Student: The target is an SCP2 sterol-binding domain-containing protein from an Actinomycetes bacterium: MFVAESAREFFEELPGRIDPGRTRGTTASYRFDVDGAGSWRVELDNGDVRVSESESAAAADCVIQASEDTFMKIVRGEQNPATAYMLGKVKAKGDTGLALRLRDLFA

The starting nanobody, numbered sequentially, is: EVQLVESGGGLVQAGGSLRLSCAASGSISSVDAVGWYRQAPGKQRVVVASIERGGGTDYSNSVKGRFTISRDNAKNTVYLQMNSLKPEDTAVYYCWLLDLSLKVYWGQGTQVTVSS

Backbone model:
Amino acid sequence: MFVAESAREFFEELPGRIDPGRTRGTTASYRFDVDGAGSWRVELDNGDVRVSESESAAAADCVIQASEDTFMKIVRGEQNPATAYMLGKVKAKGDTGLALRLRDLFA
Amino acid sequence: EVQLVESGGGLVQAGGSLRLSCAASGSISSVDAVGWYRQAPGKQRVVVASIERGGGTDYSNSVKGRFTISRDNAKNTVYLQMNSLKPEDTAVYYCWLLDLSLKVYWGQGTQVTVSS
């Protein structure tokens, strides 16, 4: 697992890092609003992954919001995502099943 | 809807031990996570420990090596074994549950007081 130094770096590397086997069977869109860094759209299409910078108002099936500090701690394995969600440090809107699947995809 | 009831709190001398229990009104084997947080008067709540759906555990740095979280799925109960207690562990301890719809449940809490 590579270690990104910023949210931008994480999203730039993400298409090459996601295992297509883990995304097979999923067709969905995510928007990640990372406070202090930007917004990214991740589109999953049955094994294909596309990532682009997004407007914070753009629609998606599931919207995840966190500060960059929290986001990077989760990516680095320094912050448990269920704990972060319980504390309100991560917010999820839209399809809650997609939010739970995201945790499995990056495990 | 899940209800959570904590028990096992009380007054204990520094260096002592307590075991907290959290009885859930529903199954805890198929939830996303269960855990404990604590809140001292006038302070923000702090997550103490958690168990994820896959069984992985996590602890705050302030309690690692002293506290152990566990669960008994047959009894729908979560435990927190607290050893080597310090006065700074004094707080109300709450168990929490995150279900598979991302809904969070909390109990009413149990007071732990560690005297020096």
């Amino acid at each position: 697992m590579f270690v990104a130094e910023s949210a931008r770096e994480f999203f730039e590397e993400l298409p090459g890092r996601i295992d297509p086997g883990r995304t097979r069977g999923t067709t969905a869109s995510y928007r990640f609003d990372v406070d202090g860094a930007g917004s990214w759209r991740v589109e999953l299409d049955n094994g294909d992954v596309r990532v682009s910078e997004s407007e914070s108002a753009a629609a998606a099936d599931c919207v995840i919001q966190a500060s960059e500090d929290t986001f990077m701690k989760i990516v680095r394995g320094e912050q448990n995502p269920a704990t972060a969600y319980m504390l309100g440090k991560v917010k999820a809107k839209g399809d809650t099943g997609l939010a739970l699947r995201l945790r499995d995809l990056f495990a | 809807e899940v209800q959570l009831v904590e028990s096992g709190g009380g007054l204990v001398q520094a260096g002592g031990s307590l075991r907290l229990s959290c009885a859930a009104s529903g199954s805890i084997s198929s939830v996303d996570a269960v855990g404990w947080y604590r809140q001292a008067p006038g302070k923000q709540r702090v997550v103490v420990a958690s168990i994820e759906r896959g069984g992985g555990t996590d602890y705050s740095n302030s309690v690692k090596g002293r506290f152990t979280i566990s669960r008994d799925n047959a009894k729908n109960t979560v435990y927190l074994q607290m050893n080597s207690l310090k006065p700074e562990d004094t707080a109300v301890y709450y168990c929490w549950l995150l279900d598979l719809s991302l809904k969070v449940y909390w109990g009413q809490g149990t007071q732990v007081t560690v005297s020096s």

Tutor: All structures and effects here are computed predictions, with no experimental confirmation.

Student: What happens with arginine in place of Leu100, tyrosine in place of Ser101 and asparagine in place of Leu102, all in the binder's CDR3?

Tutor: Binder Leu100 rests against the target's own Leu100, and Ser101 grazes target Thr96. Leu102 packs against target Tyr85, Thr96 and Leu100, with a backbone hydrogen bond to Tyr85. Predicted affinity falls, and no reliable pose emerges. Polar replacements probably suit this largely hydrophobic patch poorly.

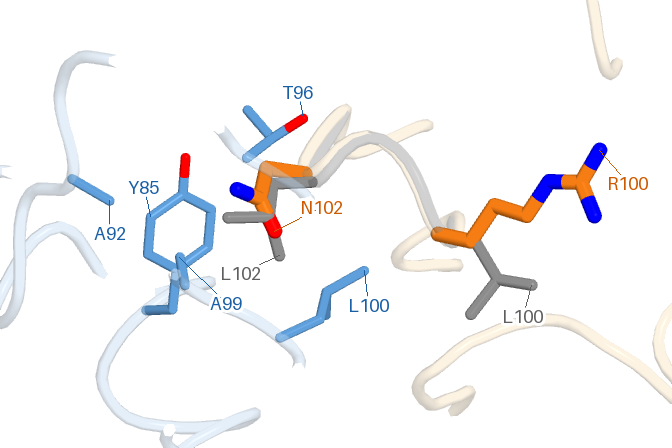
Arginine and asparagine in place of Leu100 and Leu102, overlaid on the parent's pose near target Tyr85, Thr96 and Leu100, with old side chains gray, new ones orange and target residues blue. Here and below, any dashes link polar atoms that lie close in one sampled model; the description keeps to bonds found in a majority of the models.

Student: And leucine in place of Glu52, isoleucine in place of Arg53 and valine in place of Leu102?

Tutor: In CDR2, Glu52 hydrogen-bonds to target Asn80, and Arg53 forms a salt bridge with target Asp104. Predicted affinity falls sharply, leaving the pose uncertain. Neither new CDR2 side chain can make those bonds, and valine may reach less far than Leu102.

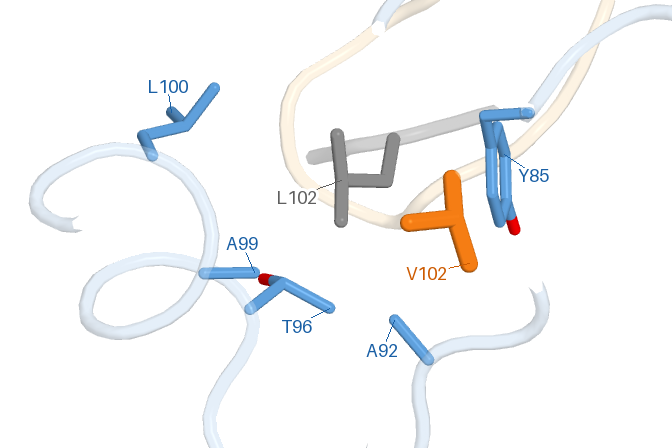
Valine in place of Leu102, near target Tyr85, Thr96 and Leu100.

Student: What about glycine in place of Arg53, with arginine in place of Ser101?

Tutor: That exchanges the partner of target Asp104 and the light contact with target Thr96. Predicted binding is reduced, with no dependable pose. Either the missing salt bridge or the added bulk could be responsible.

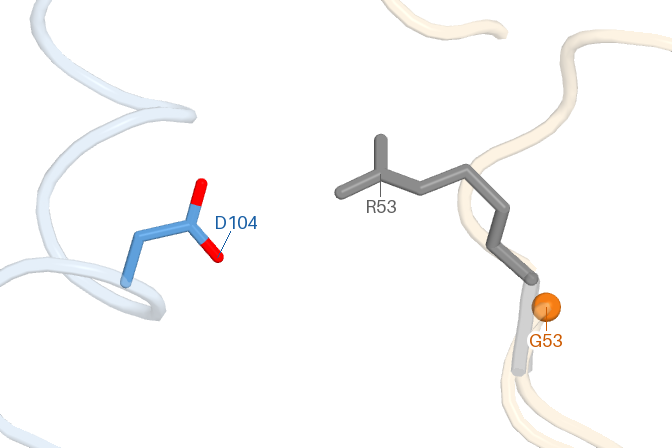
Glycine in place of Arg53, near target Asp104.

Student: Suppose we have arginine in place of Leu100 and leucine in place of Val104?

Tutor: Both old residues make hydrophobic contacts, Leu100 with target Leu100 and Val104, also in CDR3, with target Tyr85 and Met86. Predicted affinity falls. The placement is unresolved, but charge at one site or crowding at the other is plausible.

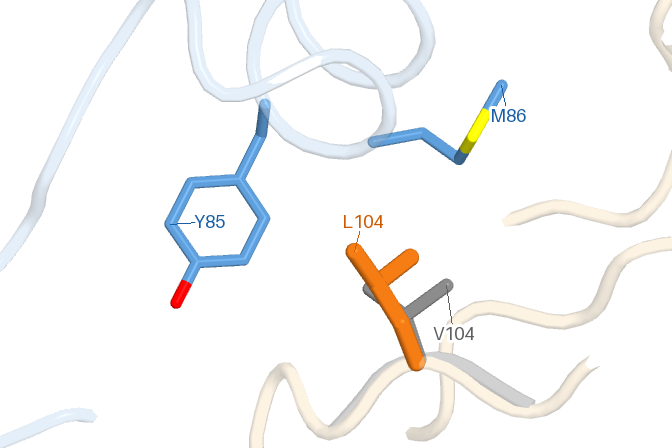
Leucine in place of Val104, overlaid on the parent's pose near target Tyr85 and Met86.

Student: How about histidine in place of both Ser50 and Leu102?

Tutor: Ser50, in CDR2, brushes target Asn80 and Thr83, while Leu102 lies against target Tyr85, Thr96 and Leu100. Predicted binding is greatly reduced, and no clear pose forms. Rigid, polar rings may fit these spaces badly.

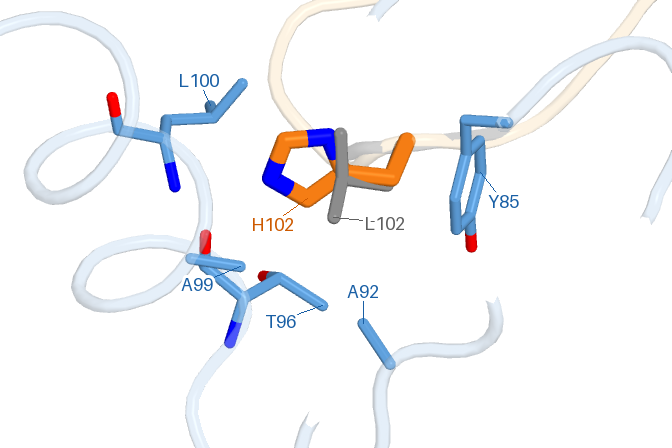
Histidine in place of Leu102, overlaid on the parent's pose near target Tyr85, Thr96 and Leu100.

Student: What of tryptophan in place of Asp32, threonine in place of Glu52 and valine in place of Leu98?

Tutor: Asp32, in CDR1, touches target Leu100 and forms a salt bridge with target Arg103. Glu52 bonds to target Asn80, and Leu98, in CDR3, packs against target Ala82 and Tyr85. Predicted affinity rises, and this mutant becomes the parent.

Trp32 spreads across target Pro81, Ala82, Tyr85 and Leu100, Val98 meets Tyr85 and Met86, and Thr52 only skims Asn80. Both salt bridges disappear, including Arg53's. Burying more hydrophobic surface probably outweighs those losses, though no single substitution can take the credit.

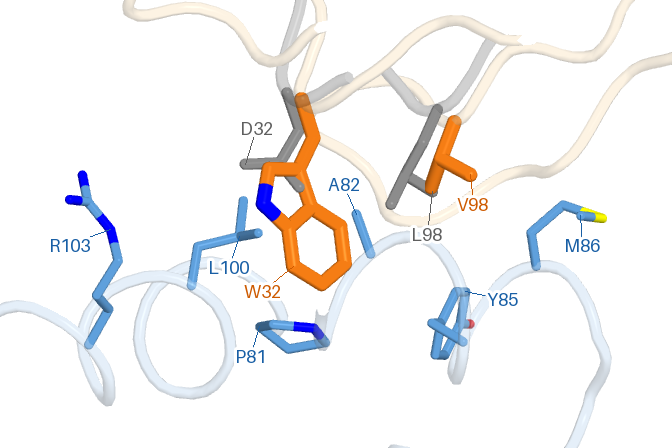
Tryptophan and valine in place of Asp32 and Leu98, near target Pro81, Ala82, Tyr85, Met86, Leu100 and Arg103.

Student: On that parent, what about serine in place of Ala33, arginine in place of Asp58 and leucine in place of Ser101?

Tutor: Ala33 in CDR1, Asp58 in CDR2 and Ser101 lightly touch target Ala82, Asn80 and Thr96, respectively. Predicted affinity falls steeply, with no trustworthy pose. Such faint contacts do not explain the loss.

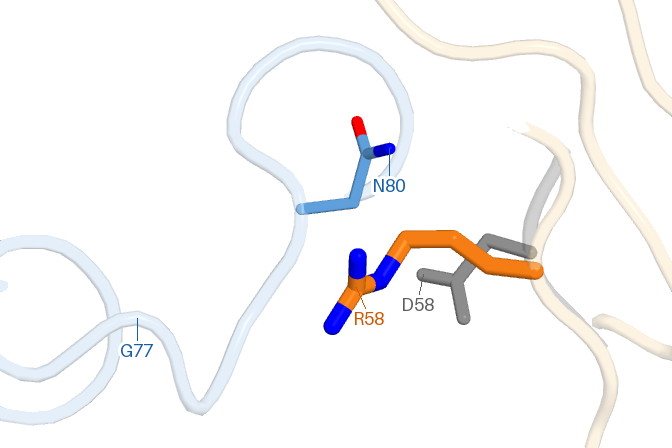
Arginine in place of Asp58, overlaid on the parent's pose near target Gly77 and Asn80.

Student: And asparagine in place of Thr52, leucine in place of Asp58 and proline in place of Val104?

Tutor: The first two skim target Asn80, and Val104 sits against target Tyr85 and Met86. Predicted binding is strongly reduced, and the pose is undetermined. Proline may distort the CDR3 backbone, and leucine offers Asn80 no polar partner.

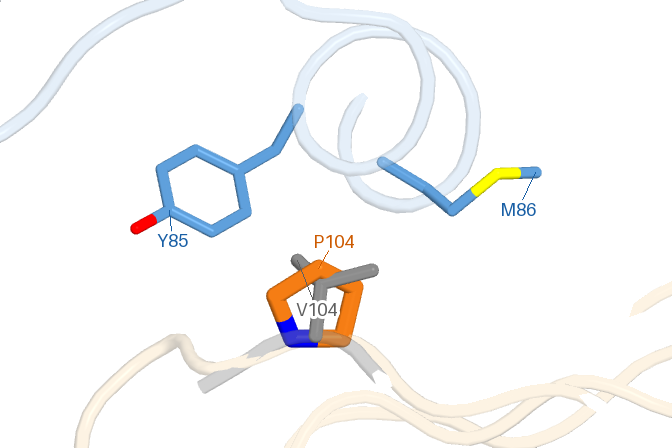
Proline in place of Val104, near target Tyr85 and Met86.

Student: What if we take asparagine in place of Leu102 and leucine in place of Val104?

Tutor: Together the old residues cover target Tyr85, Met86, Thr96 and Leu100. Predicted affinity falls a long way, without a convincing pose. Asparagine is near leucine in size but polar, so it may be costly to bury, while position 104 may lack spare room.

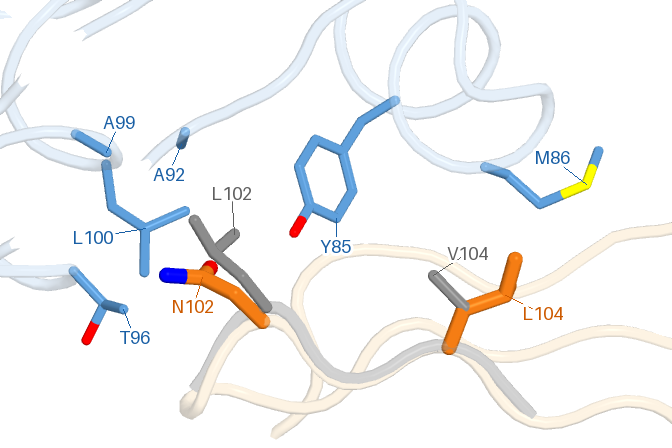
Asparagine and leucine in place of Leu102 and Val104, overlaid on the parent's pose near target Tyr85, Met86, Thr96 and Leu100.

Student: How does glutamate in place of Trp32 fare with phenylalanine in place of Val104?

Tutor: Trp32 covers target Pro81, Ala82, Tyr85 and Leu100, and Val104 meets Tyr85 and Met86. Predicted binding is much reduced. No pose is reliable, but glutamate presumably forfeits the broad ring contact, and phenylalanine may be too large.

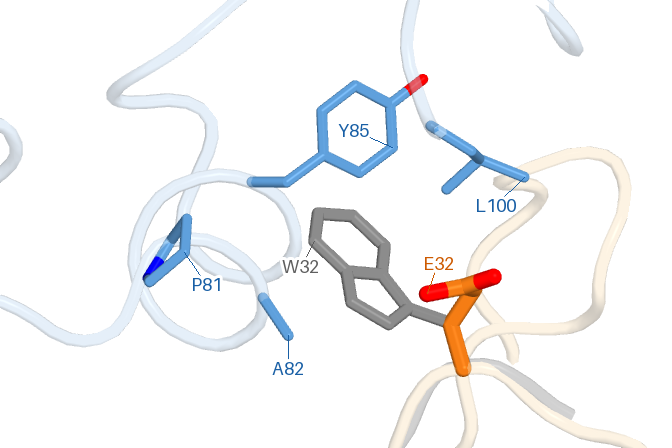
Glutamate in place of Trp32, overlaid on the parent's pose near target Pro81, Ala82, Tyr85 and Leu100.

Student: What about isoleucine in place of Val98, tyrosine in place of Ser101 and asparagine in place of Leu102?

Tutor: Val98 lies against target Tyr85 and Met86, Ser101 grazes Thr96, and Leu102 spans Tyr85, Thr96 and Leu100. Predicted affinity falls heavily, with the placement unclear. Isoleucine is a mild change, so suspicion rests more on the other two, which also appear together in the first mutant.

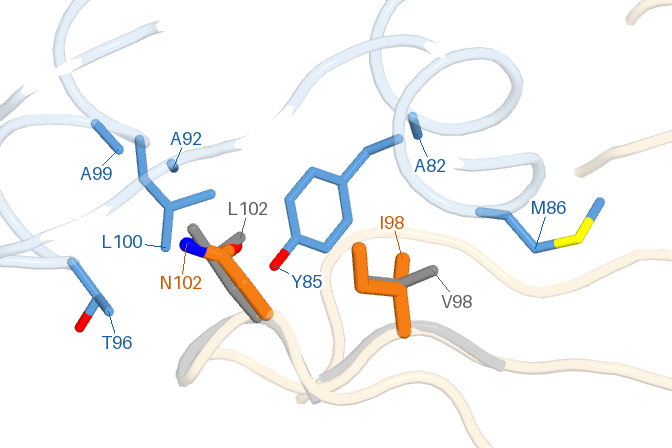
Isoleucine and asparagine in place of Val98 and Leu102, overlaid on the parent's pose near target Tyr85, Met86, Thr96 and Leu100.

Student: And tyrosine in place of Trp32, with glutamine in place of Asp58?

Tutor: Trp32 reaches target Pro81, Ala82, Tyr85 and Leu100, whereas Asp58 hardly meets Asn80. Predicted binding is reduced. Gln58 packs against Asn80 and hydrogen-bonds to it, but Tyr32 keeps only Ala82 and Leu100. The smaller ring seems to lose more than the bond supplies.

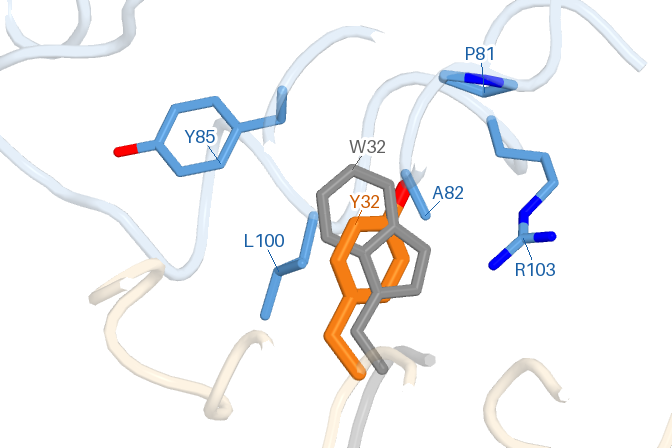
Tyrosine in place of Trp32, near target Pro81, Ala82, Tyr85 and Leu100.

Student: What about alanine in place of Thr52 and threonine in place of Ser101?

Tutor: The old residues only brush target Asn80 and Thr96. Predicted binding is essentially unchanged, and the parent stays. Ala52 has no lasting contact and Thr101 still grazes Thr96, suggesting that neither old side chain contributes much.

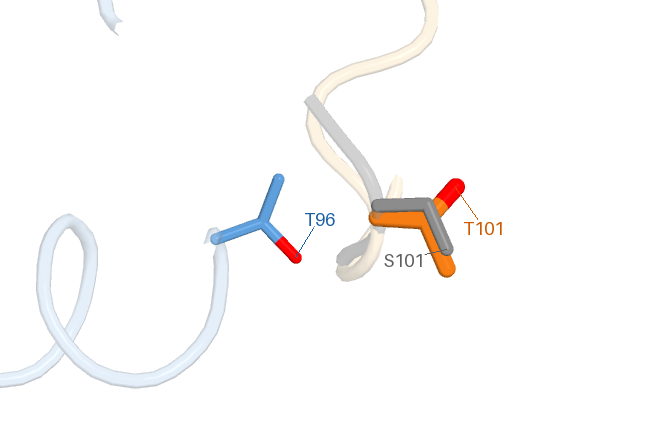
Threonine in place of Ser101, near target Thr96.

Student: Then arginine in place of Val98 and threonine in place of Leu100?

Tutor: Val98 contacts target Tyr85 and Met86, and binder Leu100 contacts target Leu100. Predicted affinity falls markedly, and no firm pose results. Arginine probably brings charge into a hydrophobic area, while threonine offers less nonpolar surface.

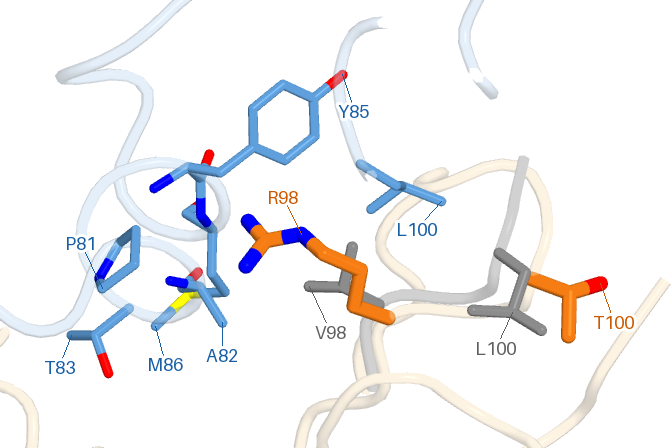
Arginine and threonine in place of Val98 and Leu100, overlaid on the parent's pose near target Tyr85, Met86 and Leu100.

Student: What happens with aspartate in place of Trp32, arginine in place of Ser101 and asparagine in place of Leu102?

Tutor: Trp32 and Leu102 both pack against target Tyr85 and Leu100, with Ser101 beside Thr96. Predicted binding is reduced, and the nanobody docks differently. Asp32 touches target Asn80 and hydrogen-bonds to Thr83, Asn102 bonds to Asn80, and Arg101 finds no steady partner. These polar contacts apparently cannot replace the hydrophobic ones.

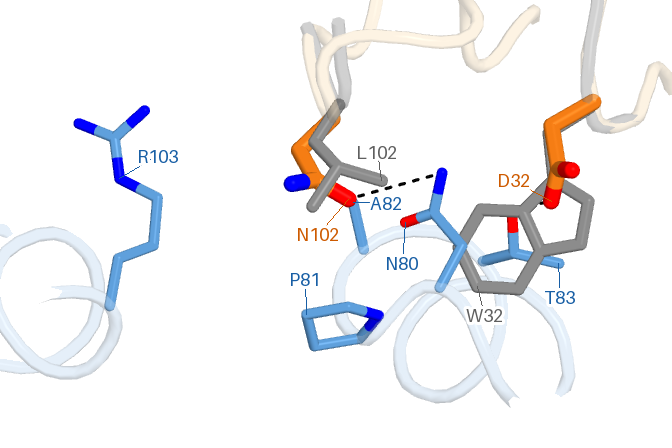
Aspartate and asparagine in place of Trp32 and Leu102, with the parent overlaid on the new pose near target Asn80 and Thr83.

Student: How about phenylalanine in place of both Leu100 and Leu102, with threonine in place of Ser101?

Tutor: This stretch lies across target Tyr85, Thr96 and Leu100. Predicted affinity falls sharply, with no secure pose. Thr101 is tolerated alongside Ala52, so the rings are the likelier cause. Shape seems to matter as well as hydrophobicity.

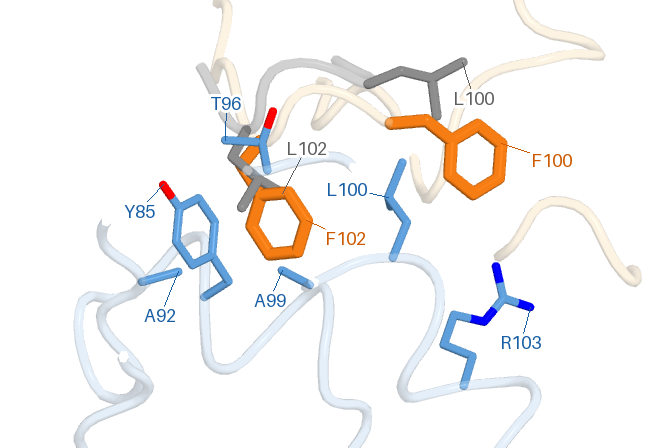
Phenylalanine in place of Leu100 and Leu102, near target Tyr85, Thr96 and Leu100.

Student: And threonine in place of Ser101, arginine in place of Leu102 and alanine in place of Val104?

Tutor: Ser101 grazes target Thr96, Leu102 covers Tyr85, Thr96 and Leu100, and Val104 covers Tyr85 and Met86. Predicted binding is greatly reduced, and the pose is uncertain. Arginine may resist burial, and alanine may leave a gap.

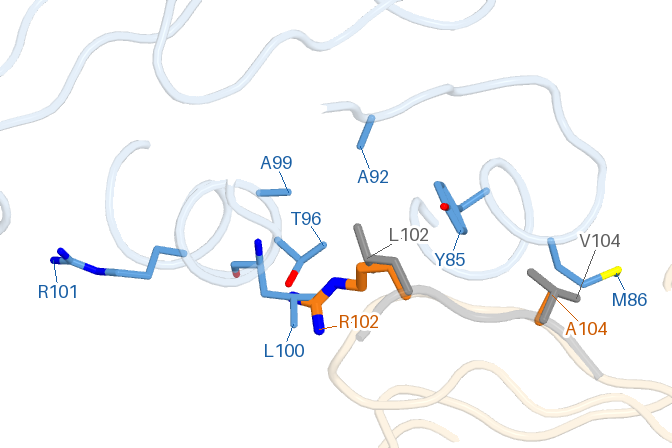
Arginine and alanine in place of Leu102 and Val104, overlaid on the parent's pose near target Tyr85, Met86, Thr96 and Leu100.

Student: What about threonine in place of Ser50 and asparagine in place of Thr52?

Tutor: Both old residues skim target Asn80, and Ser50 also brushes Thr83. Predicted affinity rises, making this the new parent. Thr50 packs against Thr83, probably helped by its extra methyl group, and Asn52 hydrogen-bonds to Asn80. Binder Asp58 also gains a hydrogen bond to Asn80, and framework Arg45 gains one to the backbone of target Leu87. The two substitutions' shares cannot be separated, but Asn52's earlier loss, alongside Leu58 and Pro104, may well reflect those companions.

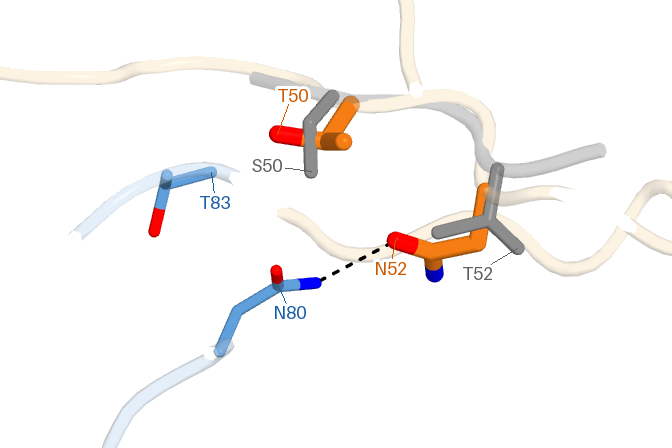
Threonine and asparagine in place of Ser50 and Thr52, near target Asn80 and Thr83.

Student: Which design is best overall?

Tutor: That last mutant, carrying Trp32, Thr50, Asn52 and Val98. Its predicted binding is greatly improved over the start, although confidence in the interface is moderate.

Its sequence is: EVQLVESGGGLVQAGGSLRLSCAASGSISSVWAVGWYRQAPGKQRVVVATINRGGGTDYSNSVKGRFTISRDNAKNTVYLQMNSLKPEDTAVYYCWLVDLSLKVYWGQGTQVTVSS

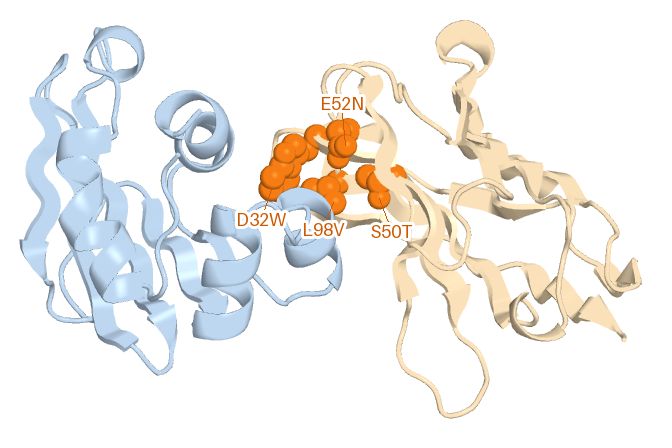
The whole final complex, with the target pale blue, the binder pale orange and side chains that differ from the start as orange spheres.

Student: So what does this target want from a binder?

Tutor: The predictions favor closely fitting hydrophobic cover over the target's helical residues Pro81, Ala82, Tyr85, Met86 and Leu100. On the binder, that means a broad tryptophan at 32, compact valines at 98 and 104, and leucines at 100 and 102. Binder Tyr37, Val47, Trp96 and Trp106 extend the cover across target Thr83, Met86 and Leu87, though they are never varied. Around target Thr83 and the loop residue Asn80, the predictions favor small or polar partners: Thr50, Asn52 and Asp58.

They disfavor charged or polar groups in the hydrophobic patch, aromatic rings at binder positions 100, 102 and 104, and bulk at 101, while the starting salt bridges appear dispensable. Every mutant replacing Leu100, Leu102 or Val104 fares worse, but substitutions always come in combination, so each single-position preference remains an inference.